A tyrosine on a loop between two helices marks the site addressed here on the archaeal UPF0175 protein AF_0597. The binder is an antibody Fv.

Target sequence: MGEGVYVRLWFPKDITKILGEKRLEEEAKLLVAIELYREGIVSLGKAAEIADLSIREFLYELRRRNVPLNYDLEELQKDIDVVGELL

Starting design: VH: QVQLQQSGPRLVRPSQTLSLTCAISGDSITKTLYAWSWIRQSPSRGLEWLGRTAYLLKQINKYAVSVESRITVNPDTSRNQFTLQLNSVTPEDTALYYCARTDLEYILSLWVDYWGQGTLVTVSS VL: QSALTQPASVSGSPGQSITISCTGTSSDIGEDNFVHWYQQHPDKAPKVLLYEDSERPSGVSSRFSGSKSGNTASLTISGLQAEDQADYHCQSLNSKFLLVFGGGTKLTVL

The predicted pose of the binder on its target:
């Protein structure tokens, strides 16, 4: 089901003046998506969706932050069709 | 230390199958952090990647579009080696053939960290 | 029909700096993929020189550096030495996860 929830985040005004609200929103979504992926809470495809990125864009953001793919058996099973089609 | 040792014939006749073998020491062909590739080099085309095999719970292969109808790359896990078979060769397939290990730790990188010694294969009558 | 375009040759004198370019389409070189560089001496297999745009493997001199901007990657060799005379190849992973190489650049040290 494609239902979602909006979550509001408060930031000090001086931070939003430096970064801009749009950039801050995008970074927050990306960082949350990466953490959910790293902890195995969401699949690679779901994390990319949360970040509003393509799979390739999300993989690049993982590399920039030194977050490797989960090659542990349980996590790889969740992602094998996606990873296998890319390879 | 990882080493890739190639073997196979150096002369193949047109229309036959070119077959080469790459033996791996210091590593395992089933290791999930790597893919195993064949790359060739000729004066007219330079370096040309042909294909790879990888083990990610299952065998996953990918081939260059230019050869995909004629190529097979197969692992042999019992001998810790992998092979290239290129069918229906022509003189244009004359090249120096390398086997190679490519990195999969970050799936967008796929850089080559080890190369075999190279095998010059001539396709002629 | 190399996917990546490199100059066929470059030259420099000992002690100089030179730069080798590698240009592709947006599907071959862009913000969301990496370029790697290989050095190949005569009659030898290529050897990785730089990976992921600018990372140096252990044992590679800091005289070698790399960068990428837009659809162009650059390899810079500072303090040119006679042993740097070799062929240099760039490589990326295109949008279909196929490895693509440049045509190669022959560096001559004068």
């Amino acid at each position: 089901m494609g239902e979602g929830v909006y979550v509001r985040l408060w930031f000090p005004k001086d931070i939003t003046k430096i970064l801009g609200e749009k950039r801050l929103e995008e970074e927050a979504k990306l960082l949350v998506a990466i953490e959910l992926y790293r902890e195995g809470i969401v699949s690679l495809g779901k994390a990319a969706e949360i970040a509003d990125l393509s799979i390739r864009e999300f993989l690049y953001e993982l590399r920039r932050r030194n977050v490797p793919l989960n090659y542990d058996l349980e996590e790889l099973q969740k992602d094998i069709d996606v990873v296998g089609e890319l390879l | 230390q990882v080493q890739l040792q190639q073997s196979g014939p150096r002369l193949v006749r047109p229309s036959q199958t070119l077959s080469l073998t790459c033996a791996i020491s210091g590593d395992s062909i089933t290791k999930t952090l790597y893919a195993w590739s064949w790359i060739r080099q000729s004066p007219s085309r330079g370096l040309e990647w042909l294909g790879r095999t990888a083990y990610l719970l299952k065998q996953i292969n990918k081939y260059a579009v230019s050869v995909e109808s004629r190529i097979t790359v197969n692992p042999d896990t019992s001998r810790n080696q992998f092979t290239l078979q290129l069918n229906s060769v022509t003189p244009e397939d004359t090249a120096l053939y390398y086997c190679a290990r490519t990195d999969l730790e970050y799936i967008l990188s796929l850089w080559v960290d080890y190369w075999g010694q190279g095998t010059l294969v001539t396709v002629s009558s | 029909q190399s996917a990546l375009t490199q100059p066929a040759s470059v030259s420099g004198s000992p002690g100089q700096s030179i730069t080798i370019s590698c240009t592709g389409t947006s599907s071959d070189i862009g913000e969301d993929n990496f370029v790697h560089w290989y050095q190949q001496h005569p009659d030898k297999a290529p050897k990785v020189l730089l990976y992921e745009d600018s990372e140096r493997p252990s044992g590679v001199s800091s005289r070698f550096s790399g960068s990428k901007s837009g659809n162009t990657a650059s390899l810079t060799i500072s303090g040119l030495q006679a042993e740097d005379q070799a062929d240099y190849h760039c490589q990326s992973l295109n949008s279909k996860f196929l490895l693509v190489f440049g045509g190669g650049t022959k560096l001559t040290v004068l």

All structures and outcomes come from prediction rather than measurement, and real binding may differ. Heavy- and light-chain residues carry the prefixes H: and L:, target residues carry none, and numbering is sequential along each chain. The parent is the best design so far.

## Variant 1

H:leucine 56 to methionine accompanies H:isoleucine 107 to glutamine. H:Leu56 touches Tyr71 and Leu87, while H:Ile107 sits among Leu59, Leu69, Leu86 and Leu87. This variant is predicted to bind less tightly than the parent and is dropped. No reliable pose emerges, but a polar amide probably suits the leucine cluster poorly.

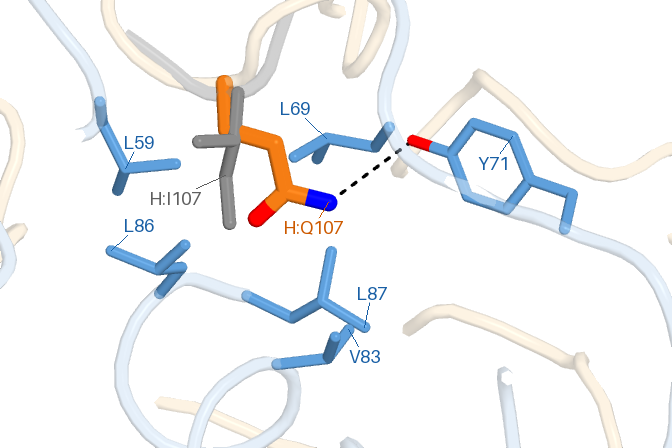
H:isoleucine 107 to glutamine, with the old side chain gray, the new orange, and target residues including Leu59, Leu69 and Leu87 blue. These views use one predicted model apiece and draw its polar contacts as dashes; a bond that most other predictions lack is treated as absent in the text.

## Variant 2

H:isoleucine 107 to leucine, within that cluster, joins L:glutamate 55 to lysine, at a position without steady contact. Together they produce tighter predicted binding and are kept. H:Leu107 exchanges Leu86 for Val83, while H:Arg52 and H:Lys62 gain hydrogen bonds to the target backbone. Better hydrophobic fit may outweigh the repulsion between L:Lys55 and nearby Arg63.

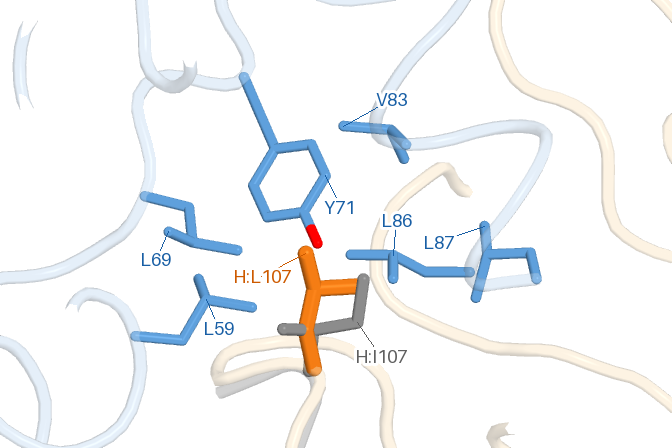
H:isoleucine 107 to leucine among Leu59, Leu69, Val83 and Leu87.

## Variant 3

The swaps are H:arginine 52 to phenylalanine and L:phenylalanine 34 to glutamine. H:Arg52 hydrogen-bonds to the backbones of Leu86 and Leu87, and L:Phe34 rests against Tyr60 and Arg63. The modelled interface is plausibly far less stable, so the parent stays. The pose is uncertain, though losing both hydrogen-bond donors and aromatic packing could be responsible.

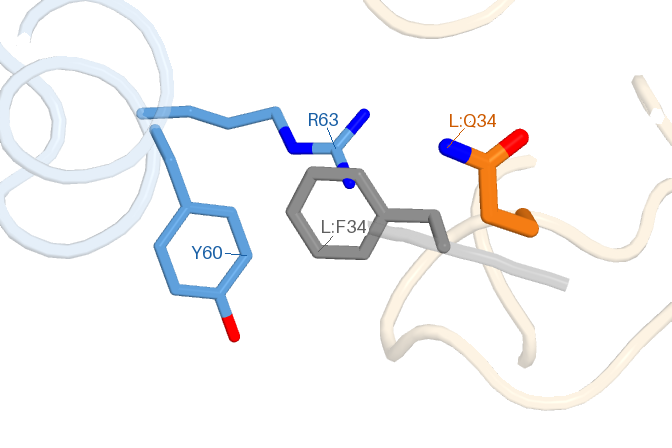
L:phenylalanine 34 to glutamine beside Tyr60 and Arg63.

## Variant 4

In CDR-H3, H:glutamate 105 to proline accompanies H:tyrosine 106 to phenylalanine. H:Glu105 grazes Leu69 and Tyr71, and H:Tyr106 lies against Arg63. When both swaps enter the parent, predicted binding is greatly weakened, and neither is kept. The binder cannot be placed reliably; proline may distort the loop or remove a useful backbone amide hydrogen.

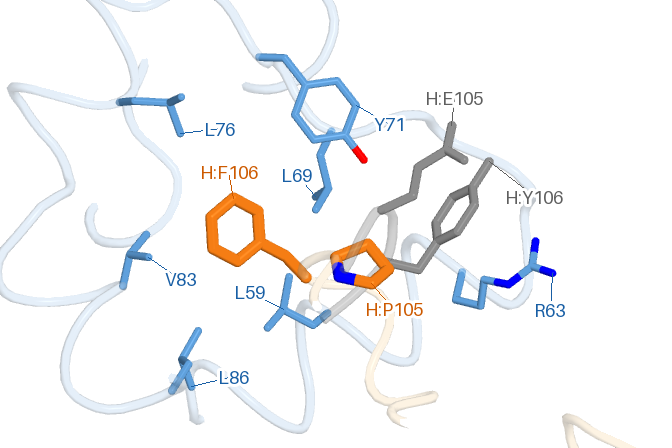
H:glutamate 105 to proline and H:tyrosine 106 to phenylalanine near Arg63, Leu69 and Tyr71.

## Variant 5

H:arginine 52 to tyrosine replaces a partner of Leu86 and Leu87, and L:aspartate 32 to glycine a contact with Tyr60. The pair amounts to a predicted downgrade and is discarded. No dependable pose results, but tyrosine probably cannot reproduce arginine's hydrogen bonds, and glycine may loosen CDR-L1.

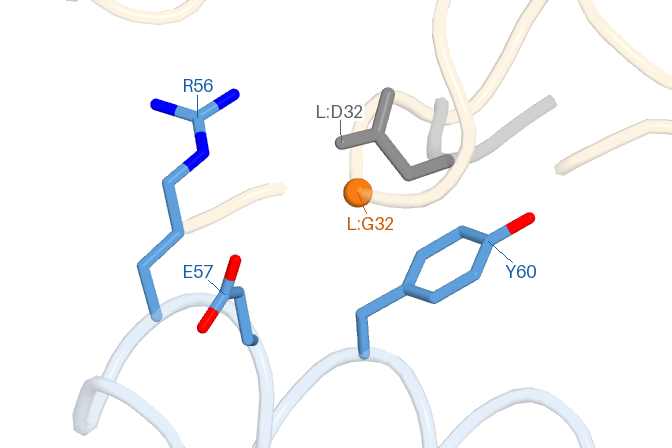
L:aspartate 32 to glycine near Arg56, Glu57 and Tyr60.

## Variant 6

This variant combines H:leucine 104 to isoleucine, H:tyrosine 106 to phenylalanine and L:asparagine 33 to serine. H:Leu104 touches Leu87 and bonds through its backbone to Tyr71, H:Tyr106 meets Arg63, and L:Asn33 brushes Arg56 and Tyr60. The variant is computed to bind more strongly and becomes the parent. All these contacts persist, while backbone hydrogen bonding shifts from L:Glu31 with Tyr60 to L:Asp32 with Arg56. That hardly explains the gain, but tolerance of H:Phe106 points toward proline as the problem in variant 4.

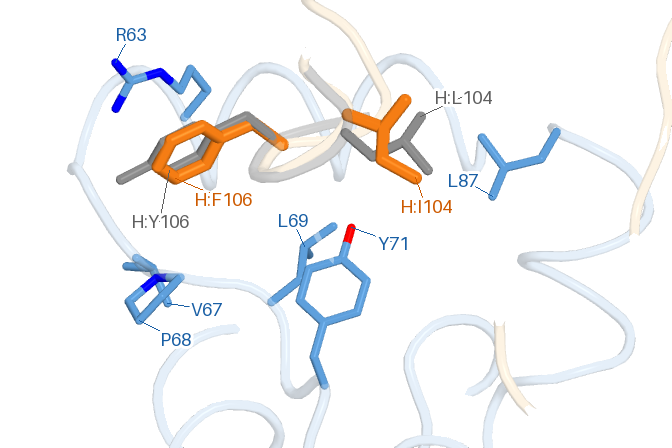
H:leucine 104 to isoleucine and H:tyrosine 106 to phenylalanine with Arg63, Tyr71 and Leu87.

## Variant 7

H:asparagine 61 to phenylalanine joins H:isoleucine 104 to aspartate. H:Asn61 skims Leu87, while H:Ile104 links Tyr71 and Leu87. The complex is expected to be less tight, and the parent stands. H:Phe61 finds no steady partner, and H:Asp104 keeps Leu87 but loses the Tyr71 bond. A carboxylate beside leucine may cost more than the new salt bridge between H:Lys58 and Asp81 returns.

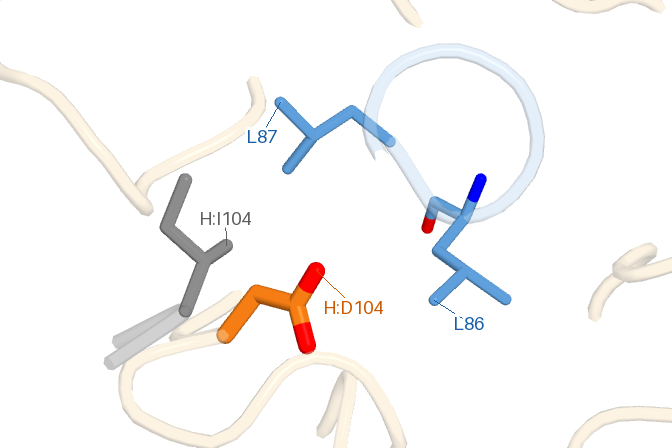
H:isoleucine 104 to aspartate beside Leu86 and Leu87.

## Variant 8

The swaps are H:leucine 33 to serine, H:isoleucine 104 to methionine and L:glutamate 52 to glutamine. Both original heavy-chain residues engage Tyr71, and L:Glu52 forms a salt bridge with Arg63. The set produces far looser predicted binding and is dropped. With the pose unresolved, reduced Tyr71 packing and the missing charge are only candidate causes.

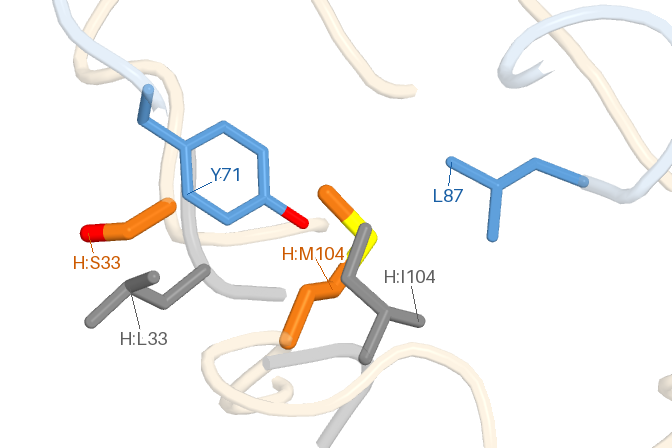
H:leucine 33 to serine and H:isoleucine 104 to methionine near Tyr71 and Leu87.

## Variant 9

H:arginine 52 to leucine accompanies H:leucine 57 to valine. H:Arg52 bonds to Leu86 and Leu87, while H:Leu57 covers Leu73, Leu76, Gln77 and Ile80 along a helix. The computed interface is plausibly less stable, and the parent remains. H:Leu52 has no lasting contact, and H:Val57 retains only Leu73 and Gln77, suggesting that both lack the necessary reach.

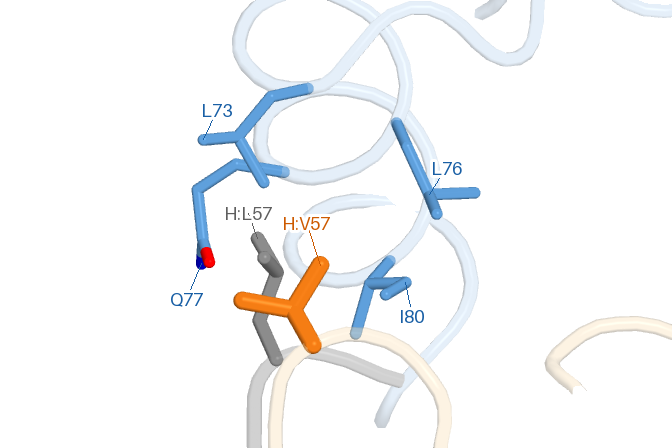
H:leucine 57 to valine with Leu73, Leu76, Gln77 and Ile80.

## Variant 10

H:isoleucine 104 to tyrosine, beside Tyr71 and Leu87, joins H:leucine 108 to tryptophan, where leucine meets Arg56, Leu59 and Tyr60. With these introduced, modelled binding is sharply weakened, and both are discarded. No trustworthy arrangement is found; the rings may be too bulky here.

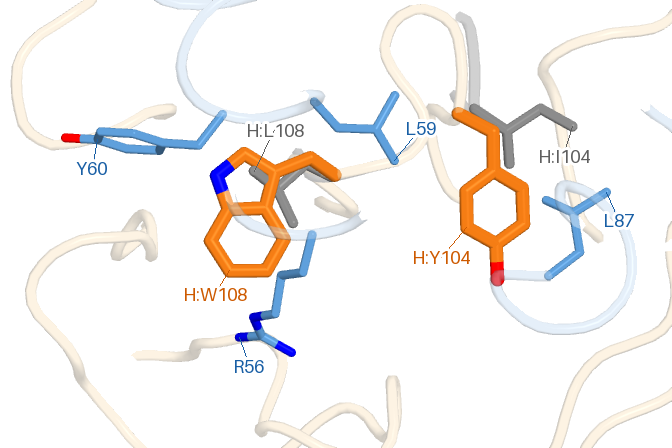
H:isoleucine 104 to tyrosine and H:leucine 108 to tryptophan with Arg56, Leu59, Tyr60 and Leu87.

## Variant 11

H:phenylalanine 106 to tyrosine and L:glutamate 52 to aspartate alter two partners of Arg63, a ring and an acid. They count as a predicted upgrade and carry forward. L:Asp52 preserves the salt bridge, H:Tyr106 adds Asn66, Val67 and Pro68, and H:Thr32 and H:Ile104 gain packing against Tyr71. Broader coverage of the target loop likely helps, though neither swap is isolated.

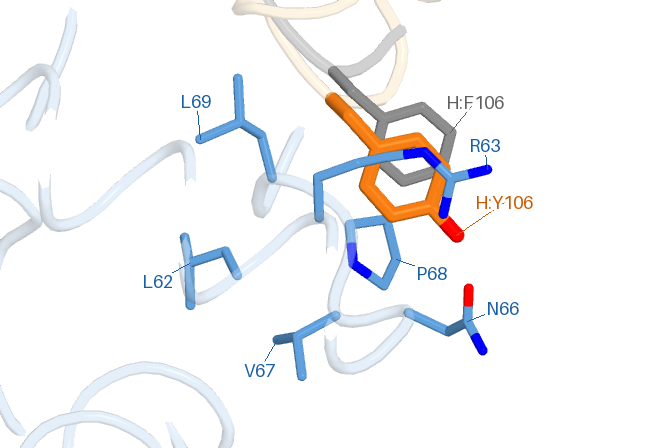
H:phenylalanine 106 to tyrosine with Arg63, Asn66, Val67 and Pro68.

## Variant 12

H:isoleucine 104 to leucine accompanies L:aspartate 32 to phenylalanine. H:Ile104 contacts Tyr71 and Leu87, while L:Asp32 touches Tyr60 and forms a salt bridge with Arg56. The variant is expected to bind more strongly and replaces the parent. H:Leu104 keeps the Tyr71 bond and Leu87 contact. L:Phe32 retains a backbone bond to Arg56 and lies against Glu57 and Tyr60, where ring packing may compensate for the lost bridge.

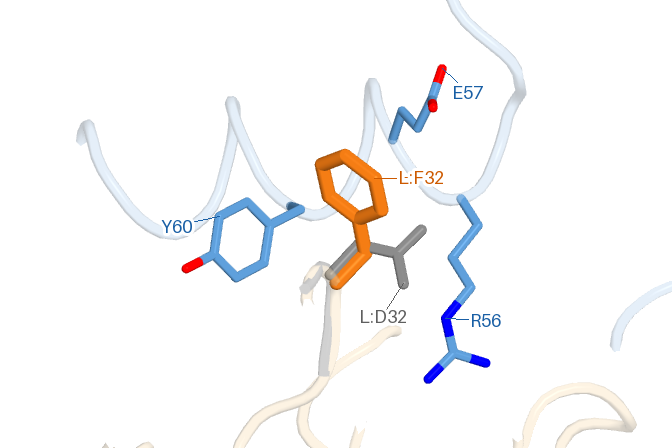
L:aspartate 32 to phenylalanine beside Arg56, Glu57 and Tyr60.

## Variant 13

H:leucine 104 to asparagine changes the link between Tyr71 and Leu87, and L:serine 95 to arginine a glancing contact with Arg56. The predicted complex is far less tight, so the parent stays. H:Asn104 loses the Tyr71 bond and scarcely reaches Leu87, while L:Arg95 only grazes Arg56. Lost hydrophobic contact and neighbouring positive charges may both contribute.

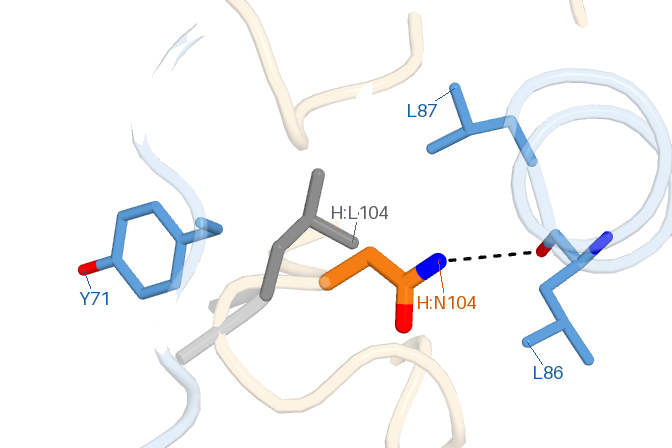
H:leucine 104 to asparagine near Tyr71, Leu86 and Leu87.

## Variant 14

The swaps are H:leucine 57 to proline, H:tyrosine 106 to leucine and L:phenylalanine 34 to leucine. The originals respectively contact the Leu73 helix, Arg63 with the following loop, and Tyr60 with Arg63. The combination produces much looser computed binding and is dropped. Its placement is unreliable, possibly because three packing patches are disturbed at once.

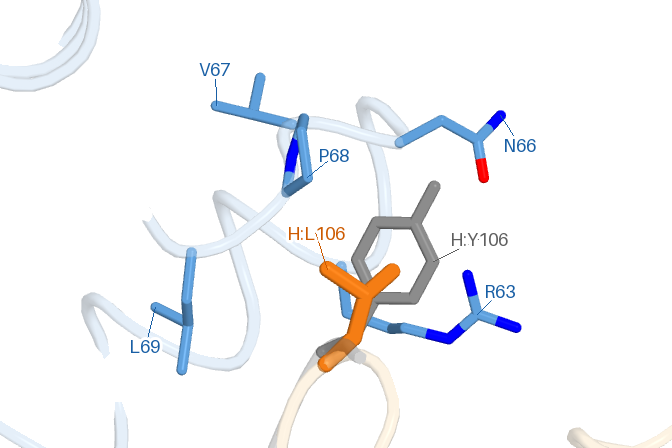
H:tyrosine 106 to leucine near Arg63, Asn66, Val67 and Pro68.

## Variant 15

H:leucine 104 to lysine, at Tyr71 and Leu87, joins L:phenylalanine 97 to proline, where the ring touches Leu86. The modelled interface is plausibly much less stable, and the parent is retained. Both positions keep their partners, but H:Lys62 and H:Glu105 lose hydrogen bonds to Leu86 and Leu69, respectively. Charge beside Leu87 or a reshaped CDR-L3 could be the cause.

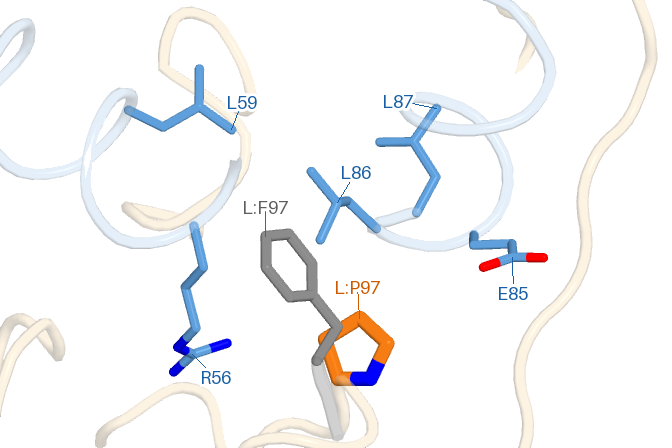
L:phenylalanine 97 to proline near Glu85, Leu86 and Leu87.

## Variant 16

H:tyrosine 106 to tryptophan accompanies L:phenylalanine 32 to aspartate. H:Tyr106 covers Arg63, Asn66, Val67 and Pro68, and L:Phe32 covers Glu57 and Tyr60. When both are introduced, predicted binding is weakened, and neither is kept. H:Trp106 holds the same partners and L:Asp32 regains the Arg56 bridge, but H:Thr32 loses Tyr71 and H:Glu105 loses Pro68 and its Leu69 bond. The larger ring may displace CDR-H3, or the light-chain ring may be missed.

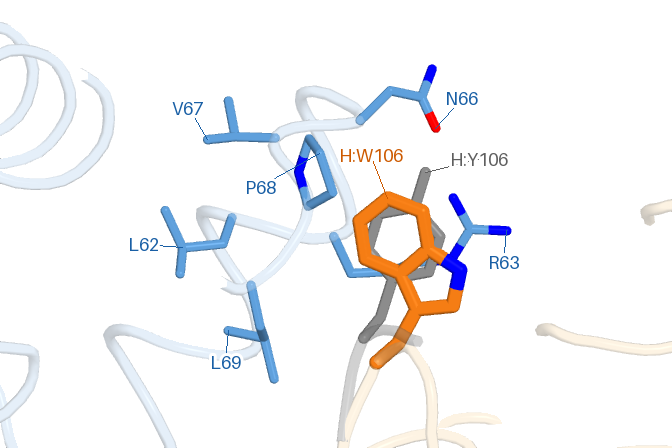
H:tyrosine 106 to tryptophan beside Arg63, Asn66, Val67 and Pro68.

## The resulting design

Variant 12 is the best overall and is predicted to bind far better than the start. It differs by H:Leu107, L:Phe32, L:Ser33, L:Asp52 and L:Lys55.

Final design: VH: QVQLQQSGPRLVRPSQTLSLTCAISGDSITKTLYAWSWIRQSPSRGLEWLGRTAYLLKQINKYAVSVESRITVNPDTSRNQFTLQLNSVTPEDTALYYCARTDLEYLLSLWVDYWGQGTLVTVSS VL: QSALTQPASVSGSPGQSITISCTGTSSDIGEFSFVHWYQQHPDKAPKVLLYDDSKRPSGVSSRFSGSKSGNTASLTISGLQAEDQADYHCQSLNSKFLLVFGGGTKLTVL

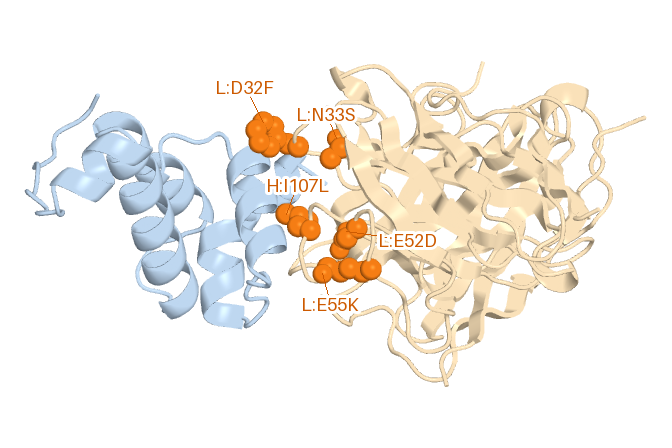
The final complex, with the target pale blue, the binder pale orange and side chains differing from the start as orange spheres.

Because swaps always come in groups, individual preferences remain inferences. The predictions favor medium-sized aliphatic residues at the core: leucine or isoleucine at H:104 against Leu87, with its backbone bonded to Tyr71, and leucines at H:107 in the leucine cluster, H:108 beside Leu59 and H:57 along the Leu73 helix. H:Leu33 and H:Leu56 supply packing for Tyr71.

Around this core, they favor aromatic rings, with H:Tyr106 over Arg63 and the loop, L:Phe32 and L:Phe34 at Tyr60, and L:Phe97 at Leu86, plus an acid at L:52 for Arg63. They also favor retaining H:Arg52, although its contacts fade in the final model. They disfavor polar or charged side chains at H:104 and H:107, larger rings in CDR-H3, and prolines at the loop positions tried.